The binder, a nanobody (VHH), covers a mostly helical surface of a DUF2384 domain-containing protein from Marinobacter, where hydrophobic side chains lie among acidic and basic ones.

Target sequence: MSNEKPEHSDPGAIQGHIALKGFFGICSEWDCSEEEIRLLLGGVSKRTLDDYLKLPHLMLSPEMLERISYILGIYKSLRAMYPNDERASRRMRLSTSEPPFSGLSAIEFMTSGSIQHLKQTRRYFESKKVSA

Starting nanobody: QVQLQESGGGLVQAGGSLRLSCTASGRTDLLQYMGWFRQAPGKDREFVAAIFWFRGTTDNAGSVKGRFTISRDNAKNTVYLQMNSLKPEDTAVYYCAAAYLRRSTKAEYFDYWGQGTQVTVSS

Computed backbone of the complex, before any changes:
């Protein structure tokens, strides 16, 4: 299948830009440190993070888009559980005994492992939204 | 790069009002936090108010709470500071500031700054 050469406003670059805008907004709301942000993105360098903040129209890898998708999904579940309440942000830092966190907060769990930890965290909050 | 341009400063009598504007231009769409600091002669630059762009929520310094209101116009990439019940101690240069991340109201956490606009409140 032939690939069309992307233009400056390529839909994939627009998708990446929109994803990053949402991601950085969420990180700001969760009061994430620079190190936490880099870890959520898979351990990217400070230079890569700076590029994401400053450069328009970046094409993100499928893995990066998947990571951000999990973060967006977690945020959506929290907003359903705690609309217009700072409790949602505090919940992300609350030590939680239930699996998969096993004593870690959601932020600690997500920053200590692979993309699977993001997936597991999304699954957890999705289940809590339903049973709440 | 981002450029911030303030307007709306001036001379006003105590008890009066002013509205400051700050327009951001350049690569602005990932900025998340935008607002105002002020610096009176001989004093440190102090936080006044800011708006978290993602949620539209605001942070205000205690000294101006109830008197100053920050708001935004997304279409124009502009924030406004409505300053009511002005007092002589509000006299300062007011600086627009913006950040990619909302981390803190301390000046070192802001990425871009305007040139400043003078507000003078006479008694």
């Amino acid at each position: 299948m032939s690939n069309e050469k992307p233009e400056h406003s390529d839909p994939g670059a627009i998708q990446g830009h929109i994803a990053l805008k949402g991601f950085f907004g969420i990180c700001s709301e969760w009061d994430c440190s620079e190190e936490e942000i880099r870890l959520l993105l898979g351990g990217v360098s400070k230079r890569t993070l700076d590029d994401y903040l400053k450069l328009p129209h970046l094409m993100l890898s499928p893995e990066m888009l998947e990571r951000i998708s999990y973060i967006l999904g977690i945020y959506k579940s929290l907003r359903a559980m705690y609309p217009n309440d700072e409790r949602a942000s505090r919940r992300m830092r609350l030590s939680t005994s239930e699996p998969p966190f096993s004593g870690l907060s959601a932020i600690e769990f997500m920053t200590s492992g692979s993309i699977q930890h993001l997936k597991q965290t999304r699954r957890y909050f999705e289940s809590k939204k339903v049973s709440a | 790069q981002v450029q911030l341009q303030e307007s709306g400063g001036g001379l006003v009598q105590a008890g009066g009002s002013l509205r400051l504007s700050c327009t951001a231009s350049g690569r602005t769409d990932l900025l998340q936090y935008m607002g105002w600091f002020r610096q009176a002669p001989g004093k440190d630059r102090e936080f006044v108010a800011a708006i978290f762009w993602f949620r539209g929520t605001t942070d205000n310094a205690g000294s101006v709470k109830g008197r100053f209101t920050i708001s935004r116009d997304n279409a124009k990439n502009t924030v406004y500071l409505q300053m009511n019940s002005l007092k002589p101690e509000d006299t300062a240069v007011y600086y627009c500031a913006a950040a990619y991340l909302r981390r803190s109201t301390k000046a070192e956490y802001f990425d871009y700054w305007g040139q400043g606009t003078q507000v003078t409140v006479s008694s």

Structures and outcomes alike are computed, with each effect on binding judged from a predicted interface rather than measured. Residues are numbered sequentially along each chain, not by an antibody scheme. Each step mutates the parent, the best nanobody so far.

## Step 1: L101I

L101I moves a side-chain branch in CDR3, where Leu101 rests against target Phe24 and Ile37. Of parent and variant, the better predicted binder is the parent, by far. The variant has no reliable pose. Since hydrophobicity is conserved, side-chain shape probably matters in this background.

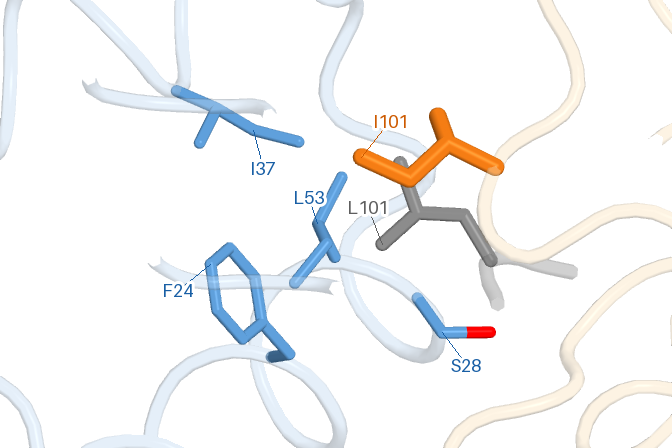
L101I beside target Phe24, Ile37 and Leu53, with the old side chain gray, the new one orange and target residues blue. In every panel, a dashed line is a polar contact in that particular model; the text counts only contacts that most of the models share.

## Step 2: R55L and Y100D

R55L removes a CDR2 arginine that pairs with target Glu29 but lies near the like-charged Arg79. Y100D replaces a CDR3 ring contacting target Leu53 and Lys54. With the parent as baseline, predicted affinity stays about level, and the parent is kept. The variant docks differently: binder Leu55 meets target Gly22, Gly25, Ile26 and Tyr75, while binder Asp100 only grazes target Ser69. New hydrophobic packing may offset the lost contacts.

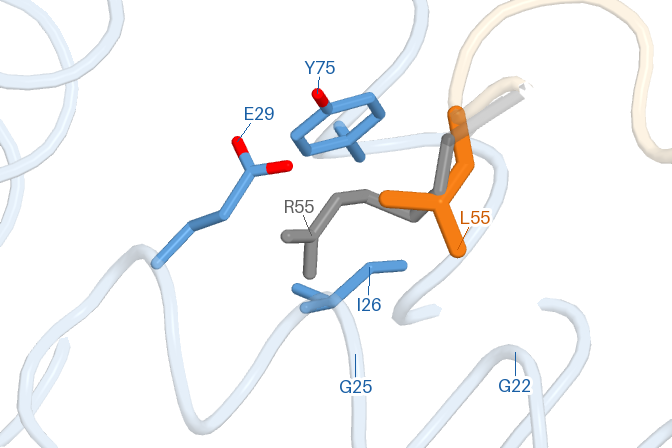
R55L near target Gly25, Ile26, Glu29 and Tyr75, with the parent laid onto the new pose.

## Step 3: F52K

F52K puts a flexible, positive side chain in CDR2, where Phe52 lies against target Ser28 and Glu29. Applied to this binder, it is predicted to be detrimental and is dropped. No dependable pose emerges, so contacts cannot explain the loss.

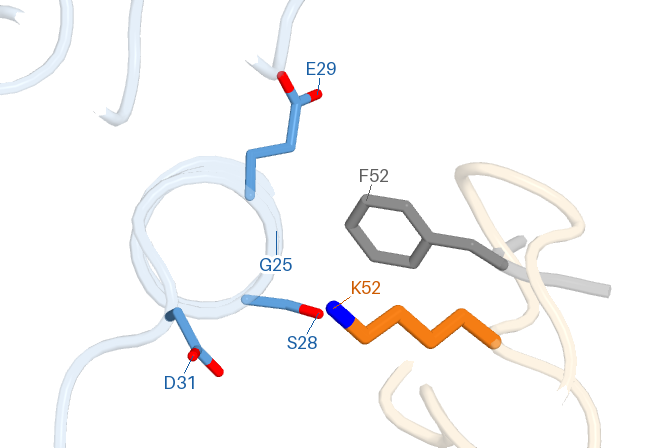
F52K beside target Ser28, Glu29 and Asp31.

## Step 4: L101H and R103Y

L101H replaces the leucine against target Phe24 and Ile37, and R103Y replaces a CDR3 arginine that brushes target Asp31 and Glu34. Carrying both, the binder forms a far weaker predicted interaction than the parent, which stays. The pose is uncertain. Polar histidine may suit the hydrophobic patch poorly, although neither mutation is isolated.

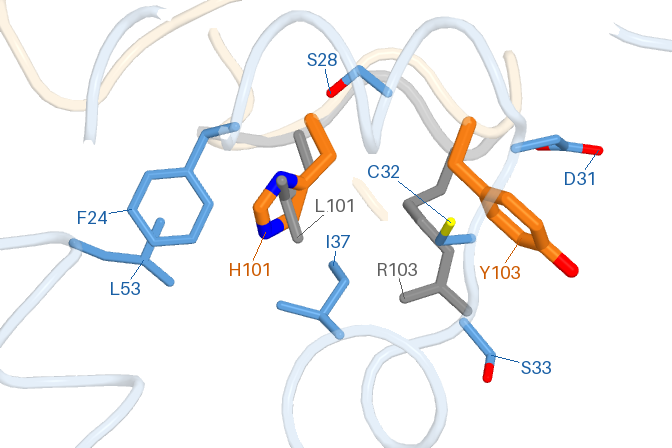
L101H and R103Y laid onto the parent's pose, near target Phe24, Asp31, Ile37 and Leu53.

## Step 5: F52K and L101I

F52K and L101I together replace the ring on target Ser28 and Glu29 and the leucine on target Phe24 and Ile37. The model indicates that the pair strengthens the interface, and the variant becomes the parent.

Binder Lys52 keeps the ring's contacts, hydrogen-bonds to the backbone of target Ser28 and forms a salt bridge with target Asp31. Binder Ile101 sits against target Phe24 and Leu53. Binder Arg55 switches its salt bridge from target Glu29 to Asp85, and binder Thr57 hydrogen-bonds to that glutamate. Each mutation was unfavorable alone, so they appear interdependent, perhaps because both loops must settle together for lysine to reach its acidic partner.

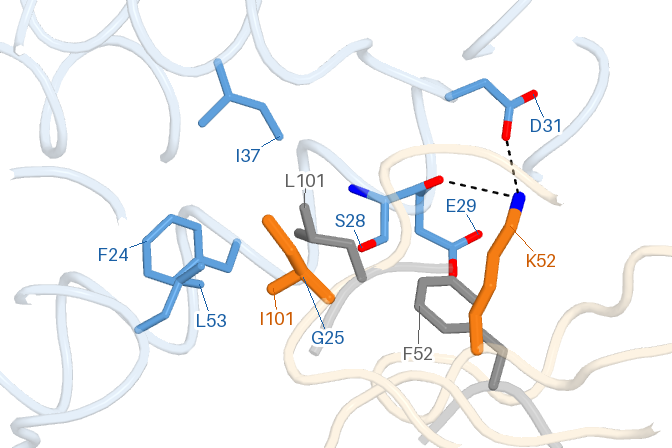
F52K and L101I with target Phe24, Ser28, Glu29, Asp31 and Leu53.

## Step 6: K52S and I101N

K52S shortens the side chain bonded to target Ser28 and Asp31, while I101N makes the residue on target Phe24 and Leu53 polar. Of the two designs, the parent is predicted to bind far better and is retained. The variant cannot be placed reliably, plausibly because serine cannot form the salt bridge and asparagine matches a nonpolar surface poorly.

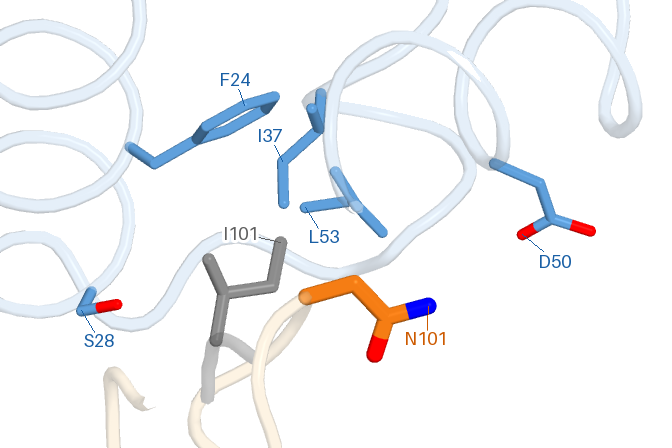
I101N laid onto the parent's pose, near target Phe24, Ile37 and Leu53.

## Step 7: Y109K

Y109K replaces a CDR3 tyrosine in marginal contact with target Glu34. Relative to the parent, it lowers predicted affinity and is discarded. The lysine finds no lasting partner despite that nearby acid. Binder Leu30 and Gln32 gain packing, but binder Lys52 loses its packing against target Ser28 and Glu29, and binder Arg55 its hydrogen bond to target Tyr75. The cost therefore seems indirect.

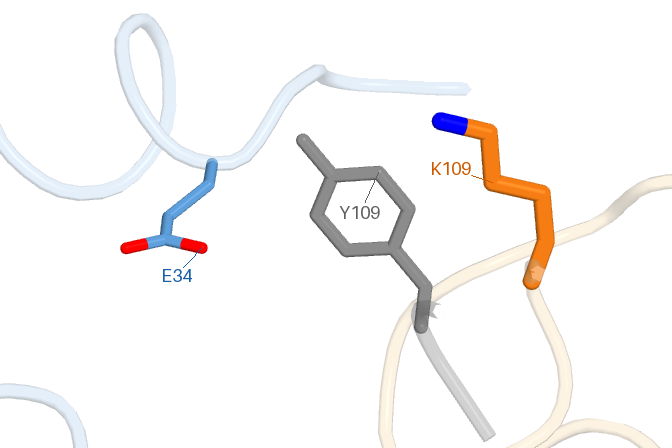
Y109K with target Glu34.

## Step 8: R55G and T57S

R55G removes the side chain bonded to target Tyr75 and Asp85, and T57S trims a CDR2 threonine that touches target Asp85 and hydrogen-bonds to Glu29. The pair is predicted to be highly detrimental to binding and is not kept. Neither new residue holds a target contact, the pose shifts, and binder Lys52 loses packing. Losing arginine's reach and charge is a plausible cause, though not separately tested.

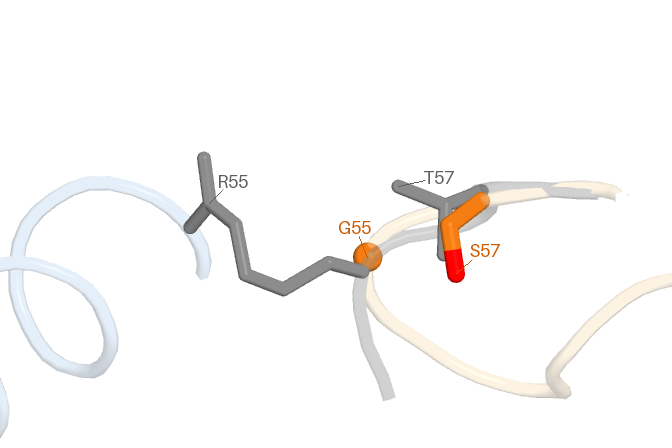
R55G and T57S, with the parent laid onto the new pose and no target residue close enough to draw.

## Step 9: Y100L

Y100L exchanges the ring lying on target Leu53 and Lys54 for a smaller aliphatic group. With it, the modelled interaction is far weaker than that of the parent, which stays. Binder Leu100 reaches only target Leu53, the pose shifts, and binder Lys52 loses its hold on target Ser28 and Glu29. The broad ring may help set this docking orientation.

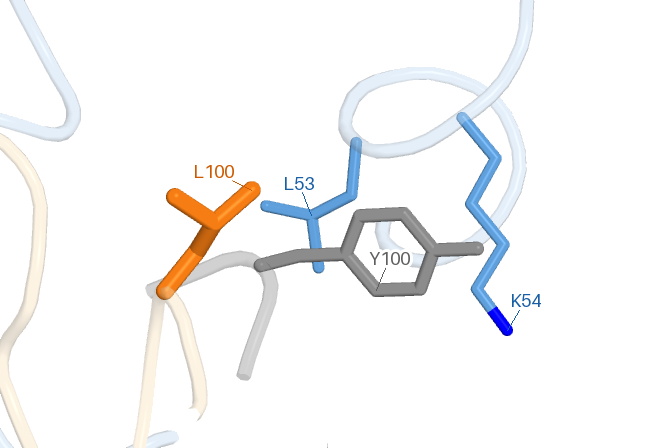
Y100L beside target Leu53 and Lys54.

## Step 10: W53L

W53L shrinks a CDR2 tryptophan that has no consistent target contact. The model reports a stronger interface, and the mutation is carried forward. The leucine also stays off the target, but CDR1 gains contacts: binder Arg27 hydrogen-bonds to the backbone of target Lys54, binder Asp29 hydrogen-bonds to target His17, and binder Leu30 meets target Lys21. Binder Thr57 loses some packing. Reduced bulk may let the neighboring loop seat better.

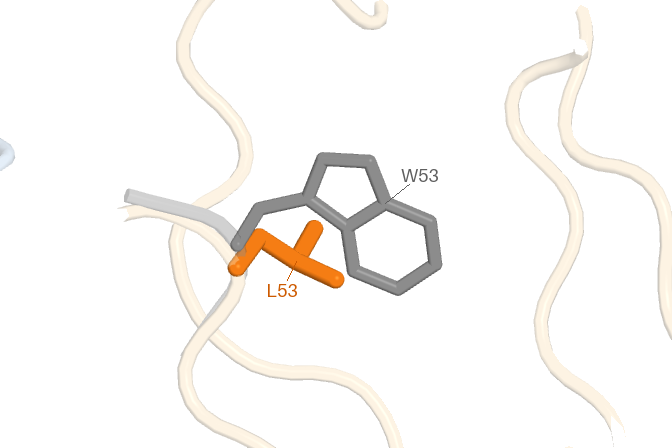
W53L, with no target residue close enough to draw.

## Step 11: F54V and Y100N

F54V removes a CDR2 ring covering target Gly25, Ile26, Glu29 and Tyr75, and Y100N removes the ring on target Leu53. Between parent and variant, the parent is much the better predicted binder and remains. Binder Val54 touches only target Ser28 and Glu29, binder Asn100 still meets target Leu53, and binder Lys52 loses its backbone hydrogen bond. Valine is probably too small to fill the space over the glycine, but either mutation could contribute.

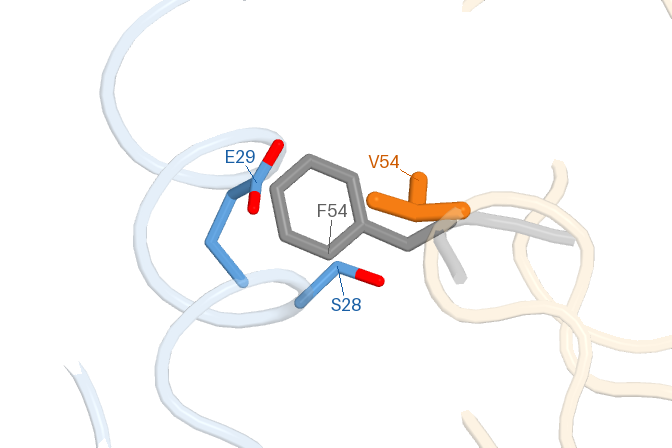
F54V near target Ser28 and Glu29, with the parent laid onto the new pose.

## Step 12: F110Y

F110Y adds a hydroxyl to a CDR3 ring without persistent target contact. Against the parent, it raises predicted affinity and is adopted. The tyrosine likewise makes no lasting contact, and the only gain is binder Tyr33 against target Ser28. The contacts do little to explain the result.

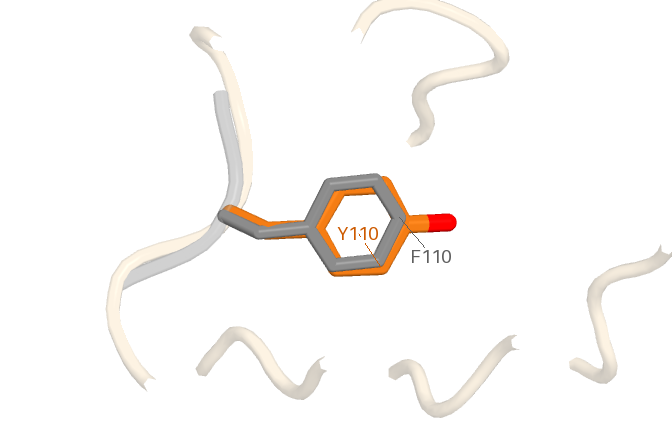
F110Y, with no target residue near enough to show.

## Step 13: R27S and I101Q

R27S shortens a CDR1 arginine resting on target Lys54, and I101Q places an amide where isoleucine contacts target Glu34, Ile37 and Leu53. In this binder the pair is predicted to harm binding, so the parent stands. Binder Ser27 loses touch with the target, binder Gln101 still meets target Ile37 and Leu53, and binder Thr57 loses its hydrogen bond. Both the lost CDR1 contact and a polar group on hydrophobic surface may contribute.

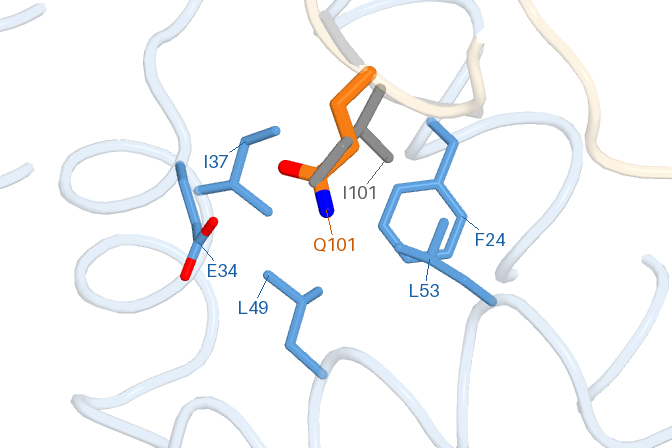
I101Q among target Phe24, Glu34, Ile37, Leu49 and Leu53.

## Step 14: T57S and Y109G

T57S trims the threonine hydrogen-bonded to target Glu29, and Y109G removes a ring that now has no stable target contact. Carrying both, the binder forms a stronger predicted interaction and becomes the parent. The serine only skims target Glu29 and the glycine has no regular partner, so direct contacts do not account for the gain. Glycine might let CDR3 relax, but its effect is not isolated.

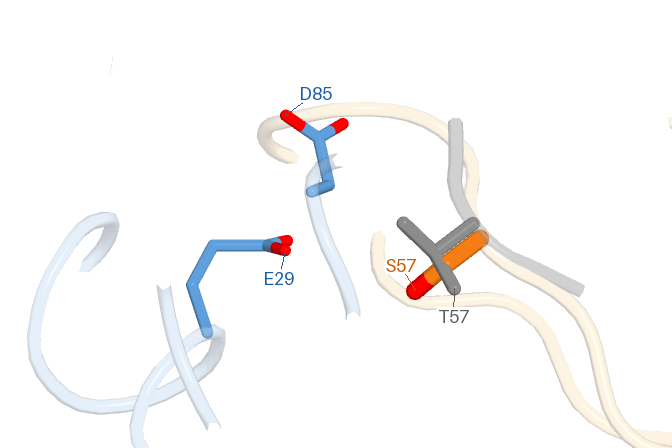
T57S with target Glu29 and Asp85.

## Step 15: L30A and Y33R

In CDR1, L30A truncates a leucine nestled among target His17, Lys21, Phe24 and Leu53, and Y33R replaces the ring on target Ser28. According to the model, the pair greatly weakens the interface, and it is rejected. Both new residues make only glancing contact. Binder Arg102 and Arg103 gain salt bridges to target Asp31 and Asp50, respectively, which apparently cannot repay the lost packing.

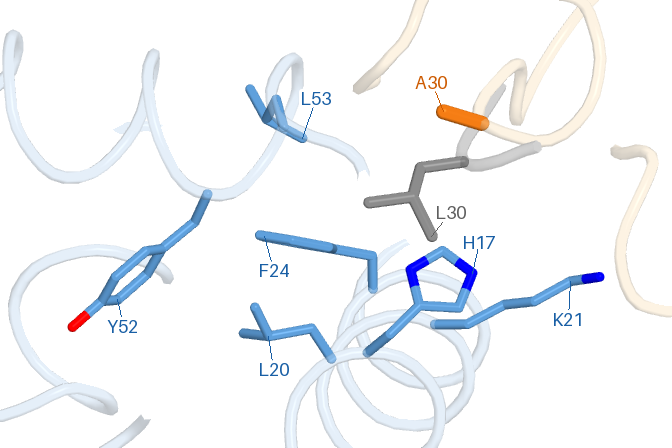
L30A among target His17, Lys21, Phe24 and Leu53.

## What the target wants

The best design comes from step 14 and carries F52K, W53L, T57S, L101I, Y109G and F110Y. It is predicted to bind far better than the starting nanobody, with a confidently modelled interface.

Final sequence: QVQLQESGGGLVQAGGSLRLSCTASGRTDLLQYMGWFRQAPGKDREFVAAIKLFRGSTDNAGSVKGRFTISRDNAKNTVYLQMNSLKPEDTAVYYCAAAYIRRSTKAEGYDYWGQGTQVTVSS

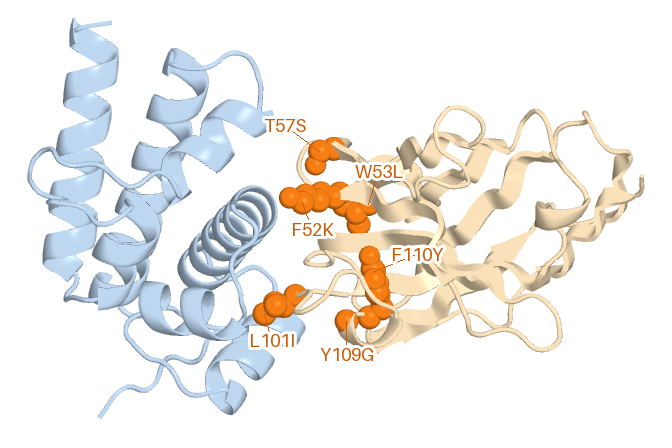
The final complex, with the target pale blue, the binder pale orange and side chains that differ from the start as orange spheres.

The predictions favor substantial hydrophobic side chains on the target's helices. Binder Leu30 covers target Phe24 and Leu53, and binder Ile101 covers target Ile37, Leu49 and Leu53. Aromatic rings suit binder position 54, over target Gly25, Ile26 and Tyr75, and position 100, against target Leu53 and Lys54.

Around this packing, they favor complementary charges: binder Lys52 with target Asp31, binder Arg55 with target Asp85, and binder Asp29, never varied, with target Lys21. Lysine at 52 and isoleucine at 101 are favored as a pair, though neither is alone. Away from direct contact, the binder benefits from Leu53, Tyr110, and Gly109 combined with Ser57.

The predictions argue against polar residues at binder position 101, lysine at 109, and smaller side chains at 30, 54, 55 or 100 in this pose, although most of that evidence comes from paired mutations.